# Fitting a minibinder to an archaeal GINS protein

The site on this archaeal GINS subunit domain-containing protein posed a mixed chemical problem: strand edges needing backbone hydrogen bonds lay beside helices bearing both aromatic and charged side chains. The binder had 76 residues.

Target sequence: MGDRVLGPYRQGQEVELPFWITAHLVGMGYAKFKDEDQLTTKSLSTTHYKESLPGSRDLPKLPKSFYFQLRRLLKDLKSQEAKDRAMGRELDKALGLARDIVGIRIRKIANLAASGEHPAELTSNLTAEEVALFEKVRKQVDSWRKEILGRDSDR

Starting binder: SIKEEVDLPDTQGKILYSVDMVIDEEDSLLGNHSATILDEDGEEVDEEEAEKVKEVLRFYVLSLKYGDVKGYIIVN

Backbone model:
Amino acid sequence: MGDRVLGPYRQGQEVELPFWITAHLVGMGYAKFKDEDQLTTKSLSTTHYKESLPGSRDLPKLPKSFYFQLRRLLKDLKSQEAKDRAMGRELDKALGLARDIVGIRIRKIANLAASGEHPAELTSNLTAEEVALFEKVRKQVDSWRKEILGRDSDR
Amino acid sequence: SIKEEVDLPDTQGKILYSVDMVIDEEDSLLGNHSATILDEDGEEVDEEEAEKVKEVLRFYVLSLKYGDVKGYIIVN
């Protein structure tokens, strides 16, 4: 849509915009996400801990920008390692945390999508990417149930 | 399918990319869509630049399907 009235904005100005526009501006280097939403290797450790609690089925709330920033963090660390091998340990740590977090979240989302419980508060704790995954799994599970049990299961 | 036109600006309102896209309504996970991405001179961007823009377009597609969310940024 051509009628995007954006700015002009000044250096240091805090701006609220639709997420896809903010992702664009951050991706191009024109902006950064506010500090409370910044993703670092340290904040990954905190997220990993929350996701890894024994017996937990909870889906802790992630920032809406989480996966966007994760991809950028990993890309940046890979670039830094190419210039300085000492950065390899931080990259390895971030990769390990990322793999664990993604794997744990996938399992929790898939399990919840298959369970038939779809509370509204679940959506508020998921990123847009995760909502898309959840809905795709839910649709397949629901379709399978209907094929096996029939559309009118009250009989 | 849905046809959408999307302009991607800088922080001063200058249009950096003009995008024509076709969105496949049957598959929503991270954007089954095709896009023609033109730079400010009207020429198609290279593959590297196109991948950056496509990542953003995935979020645009998600916003159409699941609703807008707000982002909060500080301008550089």

Every structure was predicted and every effect came from comparing modelled interfaces; nothing was measured. Each step applied script-chosen changes to the working design, the best binder so far.

## The binder's helix and loops

Step 1 was F59->K + L62->F. Binder F59 had rested on target F19, W20, F68 and E129, and L62 on target A128 and E129. The result was a far looser predicted binder than the working design. K59 kept only target W20, while F62 met target F19, W20 and F68. Lysine probably suited this aromatic patch poorly, and the nearby new ring apparently could not compensate.

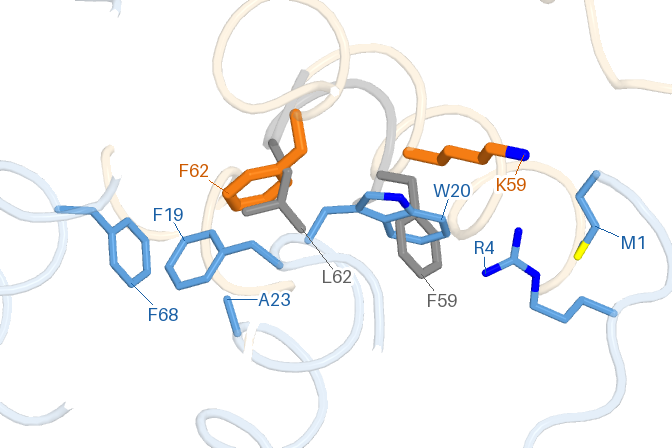
F59->K + L62->F near target F19, W20 and F68, with the old binder laid onto the new pose, old side chains gray, new ones orange and target residues blue. Dashes in these pictures mark polar contacts in a single prediction; the text goes by what most predictions agree on, which may be fewer bonds.

Step 2 was Q12->N + V69->A. Binder Q12 had touched target P8 and hydrogen-bonded to the target Y9 backbone; V69 had lain against target F19. The pair left predicted binding about as it was and was not kept. The Y9 bond and F19 packing disappeared while the backbone bond to F19 survived, suggesting that the lost contacts mattered little.

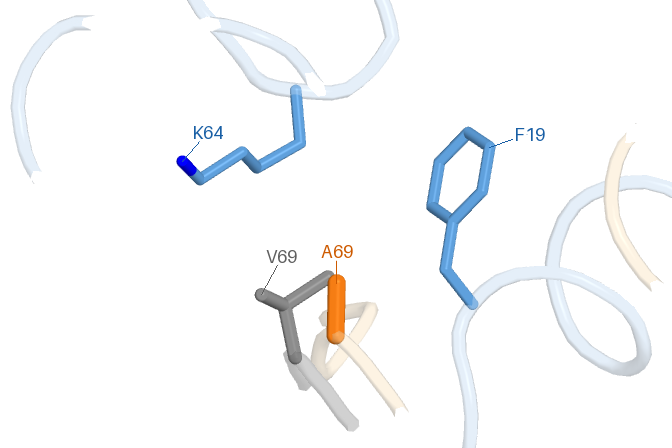
V69->A beside target F19 and K64.

Step 3, D7->R + S63->M, changed residues that had only grazed target M1 and W20, respectively. Afterwards, modelled binding was essentially unaltered, and the starting design stayed. M63 settled against target W20 and binder E55 gained a salt bridge to target K75, while R7 remained peripheral. The contacts did not explain why no benefit followed.

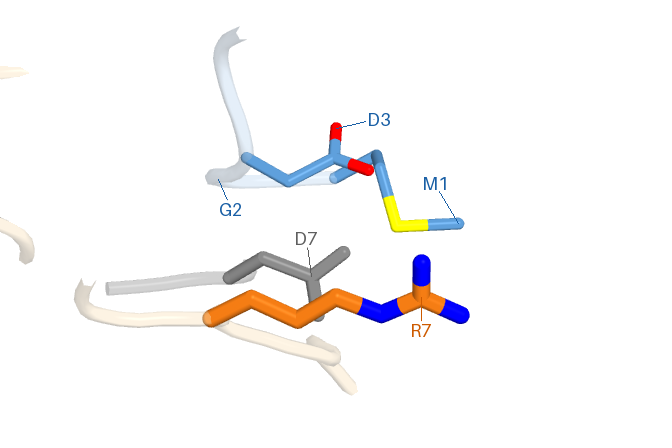
D7->R near target M1, G2 and D3.

## The strands and the adjoining helix

Step 4 was E55->W + I73->Y. Binder E55 had touched target F68 and paired with target R71; I73 had nestled among target V15, T22, L25, A31, K32 and F33. My read of the prediction was a probable large loss in affinity. No reliable pose emerged. Tyrosine may have overfilled a largely nonpolar pocket, but removing the acid at 55 could also have contributed.

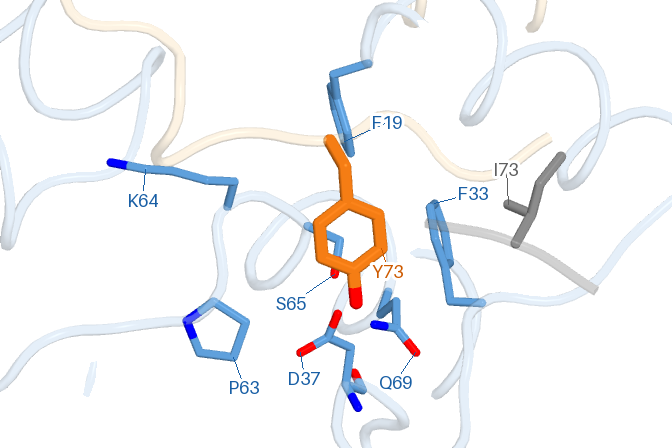
I73->Y laid onto the earlier design's pose, near target F19, F33 and D37.

Step 5 was F59->I + S63->N + Y72->F. Binder F59 had occupied the aromatic patch, S63 had brushed target W20, and Y72 had lain against target E16 and K34. In the model, the set appeared to compromise binding severely, and the binder could not be placed with confidence. As in step 1, losing the ring at 59 was a plausible cause, though it was never tested alone.

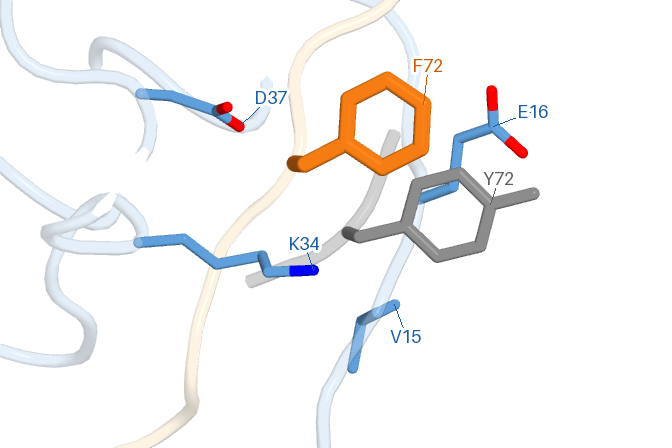
Y72->F beside target E16, K34 and D37.

Step 6 was L8->M + D10->S + S63->L. Binder L8 had leaned on target W20 and H24, D10 on target Y30, and S63 lightly on W20. This variant was predicted to bind much more loosely, so the starting design again remained. Its pose was uncertain. Since position 63 had tolerated methionine, suspicion fell somewhat more on the other changes.

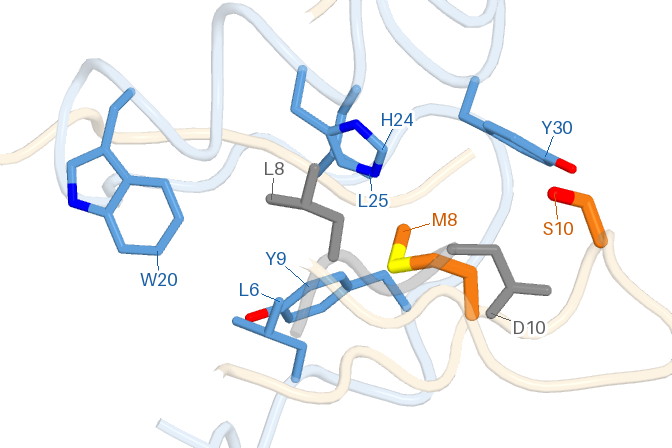
L8->M + D10->S laid onto the earlier design's pose, near target W20, H24 and Y30.

## Across the target's helices

Step 7 was K52->H + V69->I. Binder K52 had lacked a lasting partner, and V69 had touched target F19. The effect was to strengthen predicted binding, and this became the working design. H52 hydrogen-bonded to target H24 and lay against target G27 and M28, while I69 added target K64. A compact polar ring can offer both packing and hydrogen bonding, which may have helped, although the credit could not be divided.

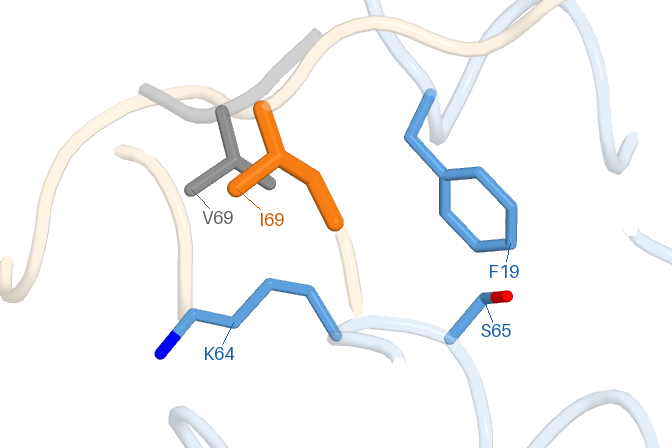
V69->I beside target F19, K64 and S65.

Step 8 was V56->I + F59->Y + I69->P. Binder V56 had touched target W20 and H24, F59 the aromatic patch, and I69 target F19 and K64. Following these changes, computed binding was enhanced, and all were carried forward. I56 also reached target A23, and Y59 kept the aromatic contacts while hydrogen-bonding to target R71 and E129. P69 gave up its packing but retained the backbone bond to target F19. Slightly larger side chains at 56 and 59 probably extended the existing fit without disturbing it.

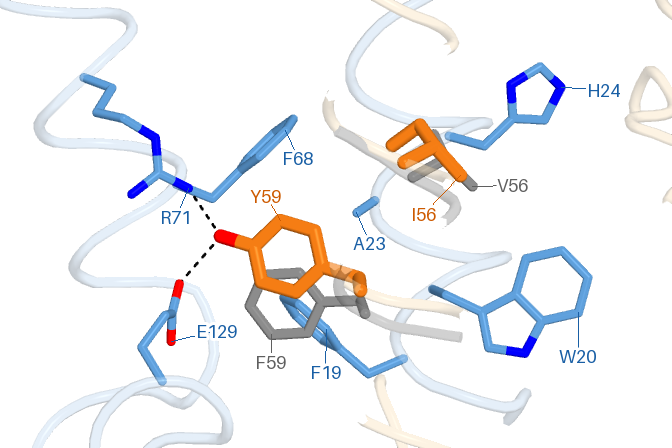
F59->Y + V56->I among target W20, A23, F68, R71 and E129.

Step 9 was R58->E + G71->R + I73->L. Binder R58 had made no persistent contact, G71 only a backbone bond to target L17, and I73 had filled its pocket. I read the prediction as a probable gain in affinity, and the variant became the working design. E58 formed salt bridges with target R71 and K75, while binder E55 lost its bridge and Y59 its bond to target E129. The binder's new R71 stretched along target F19, T22, F33, D37 and Q69, hydrogen-bonding to the D37 backbone. L73 stayed in the pocket with less packing. Matching the basic patch and filling the space beside glycine were both plausible reasons.

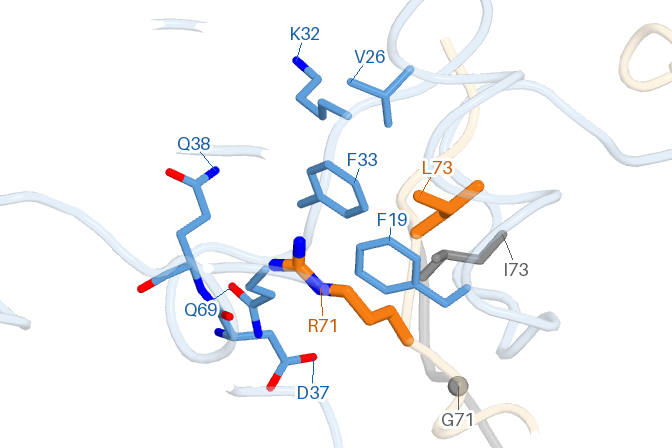
I73->L + G71->R near target F19, F33, D37 and Q69.

## The strand edges and their surroundings

Step 10 was P9->A + D10->G + K70->R. Binder P9 had contacted target L6 and H24, D10 target Y30, and K70 target E16 and L17. By the calculation, the set appeared to impair binding greatly. R70 added target P18 and a bond to the E16 backbone, but A9 and G10 largely let go, and binder T11 lost its backbone bond to target Y9. Removing proline and adding glycine may have made this segment too flexible.

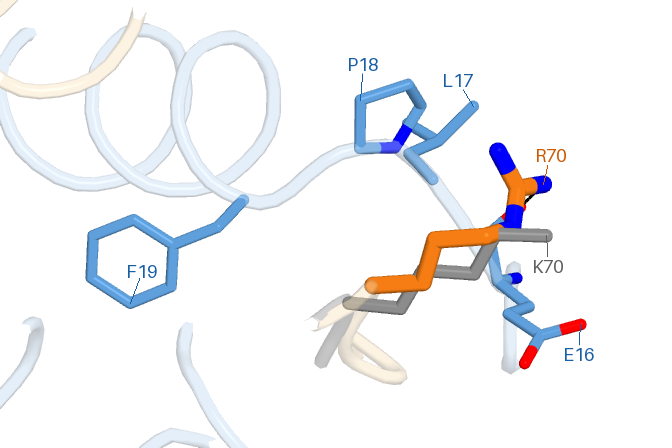
K70->R beside target E16, L17 and P18.

Step 11 was E58->R + R71->A + L73->I. Binder E58 had paired with target R71 and K75, binder R71 had spanned target F19 to Q69, and L73 had occupied the pocket. The resulting binder was predicted to be looser than the working design. R58 now faced the like charge of target R71, and A71 kept packing only against target T22, F33 and D37. I73 regained target V15 and K32. Repulsion and reduced packing at 71 probably outweighed that recovery, consistent with step 9.

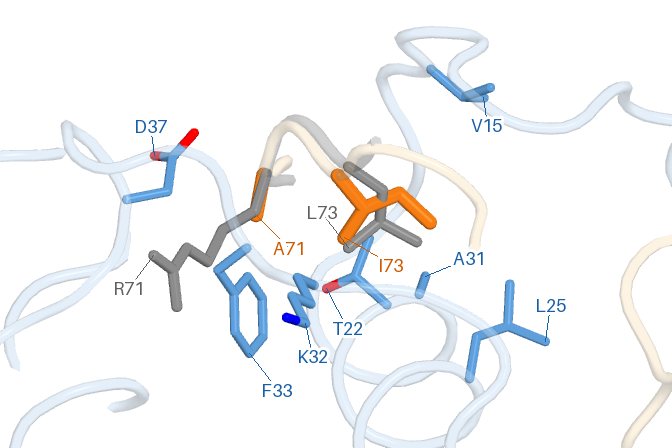
L73->I + R71->A among target V15, T22, F33 and D37.

Step 12 was Q12->I + Y60->I + V75->I. Binder Q12 had engaged target P8 and Y9, Y60 target W20, and V75 target Y9, R10, G12 and Q13. What these changes did was weaken predicted binding sharply. I60 still touched W20 and I75 added target V15, but I12 moved to W20, and binder V6 and L8 lost their hold there. The binder's first strand and loop had probably rearranged.

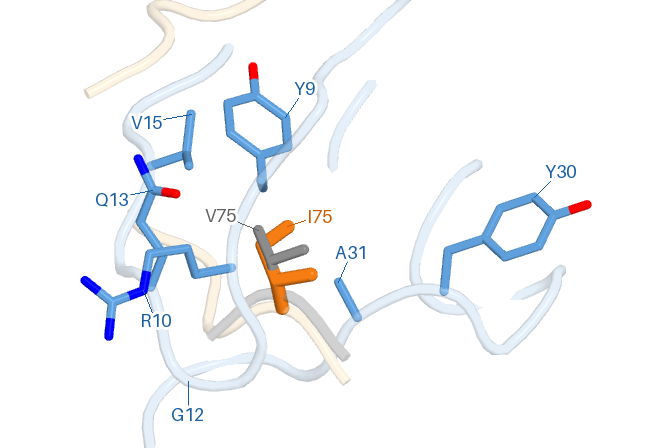
V75->I near target Y9, R10, Q13 and V15.

Step 13 was D7->L + Y60->N + D68->I. Binder D7 had skimmed target G2 and W20, Y60 had rested on W20, and D68 had touched target P18 and F19, bonding to the latter's backbone. Modelled binding was then greatly reduced. L7 stayed marginal and N60 still met W20, but I68 only brushed F19. Isoleucine could not supply the side-chain hydrogen bond, a likely cost; losing the ring at 60, as in step 12, was another.

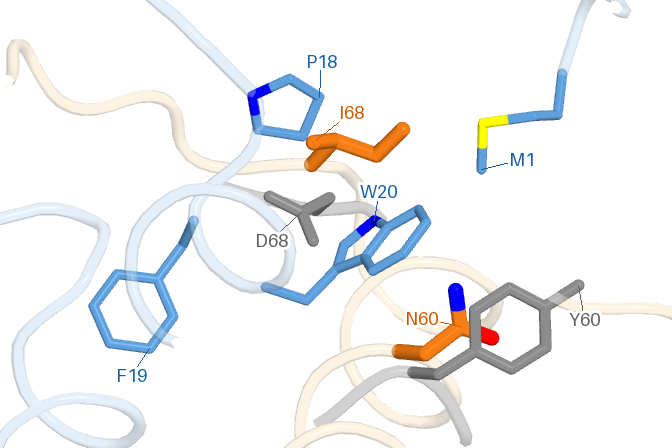
D68->I + Y60->N near target P18, F19 and W20.

## The helix ends and the C-terminal strand

Step 14 was Y66->R + L73->M + N76->H. Binder Y66 had covered target A128, E129 and A132, L73 had sat in the pocket, and N76 had bonded to the backbone of target G29 and Y30. My reading was a probable steep fall in predicted affinity. With no dependable pose, the contacts could not identify a cause.

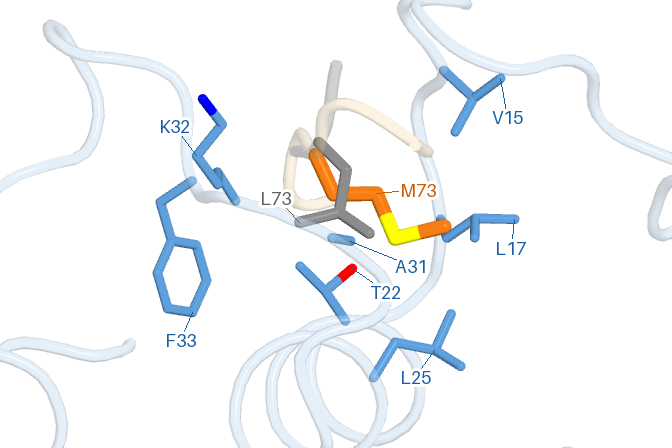
L73->M among target T22, L25, A31 and F33.

Step 15 was H52->R + Y66->P + P69->V. Binder H52 had engaged target H24, G27 and M28, Y66 the patch around target A128, and P69 target F19, K64, S65 and F68. In the prediction, the set appeared to compromise binding heavily, and the pose was unresolved. Proline may have distorted the binder's helix, and, as in step 14, the tyrosine packing at 66 had been removed.

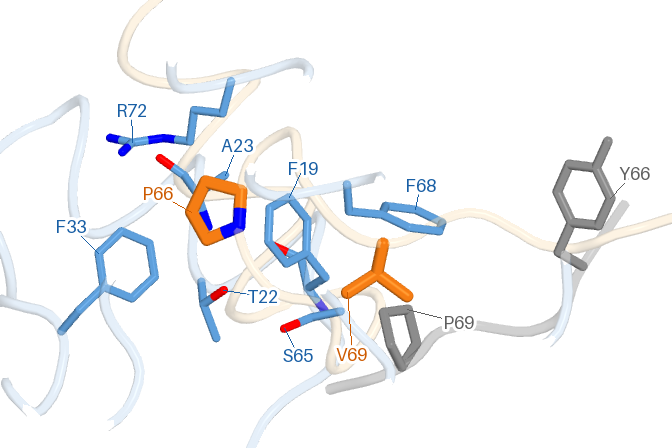
P69->V + Y66->P laid onto the earlier design's pose, near target F19, S65 and F68.

Step 16 was H52->Y + Y72->R. Binder H52 had both packed against and bonded to target H24, and Y72 had lain against target E16 and K34. The result was a looser predicted binder. Y52 still bonded to H24 but no longer packed against it, nor did binder Y17. R72 gained salt bridges with target E36 and D37 but sat near positive K34. That repulsion or the poorer fit at H24 may have outweighed the new bridges.

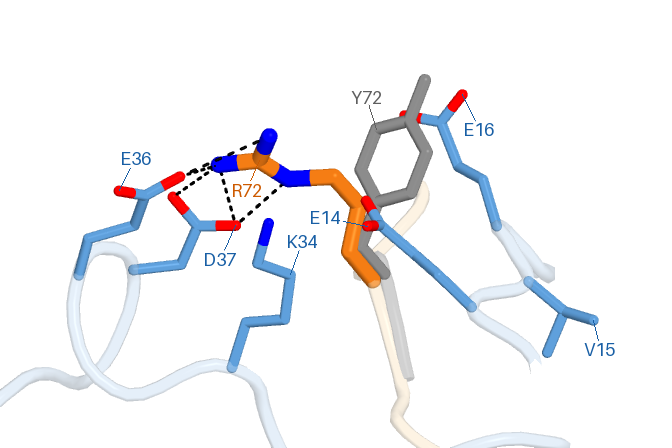
Y72->R near target E16, K34, E36 and D37.

## The whole interface

The best design came from step 9 and was predicted to bind far better than the start. It carried K52->H + V56->I + R58->E + F59->Y + V69->P + G71->R + I73->L.

Final binder: SIKEEVDLPDTQGKILYSVDMVIDEEDSLLGNHSATILDEDGEEVDEEEAEHVKEILEYYVLSLKYGDPKRYLIVN

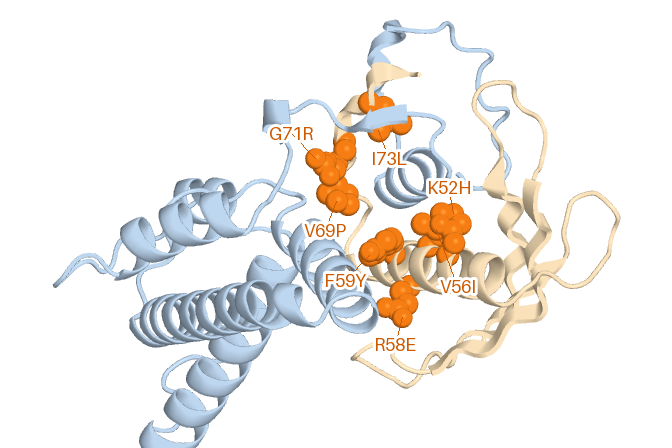
The final complex, with the target pale blue, the binder pale orange and side chains differing from the start as orange spheres.

The predictions favored a binder whose residues 71 to 76 paired with the target backbone, with a long arginine at 71 and leucine or isoleucine at 73. On the binder's helix they favored histidine at 52 against target H24, isoleucine at 56, an aromatic ring at 59, and an acid at 58 facing target R71 and K75. These changes arrived in groups, so each individual preference remained an inference.

The better-ranked designs also retained binder L8, P9 and D10, tyrosines at 60, 66 and 72, and the hydrogen-bonding D68. The predictions argued against stripping those rings, loosening the first loop, crowding the pocket at 73, putting proline in the helix, or setting positive charge beside target R71 or K34.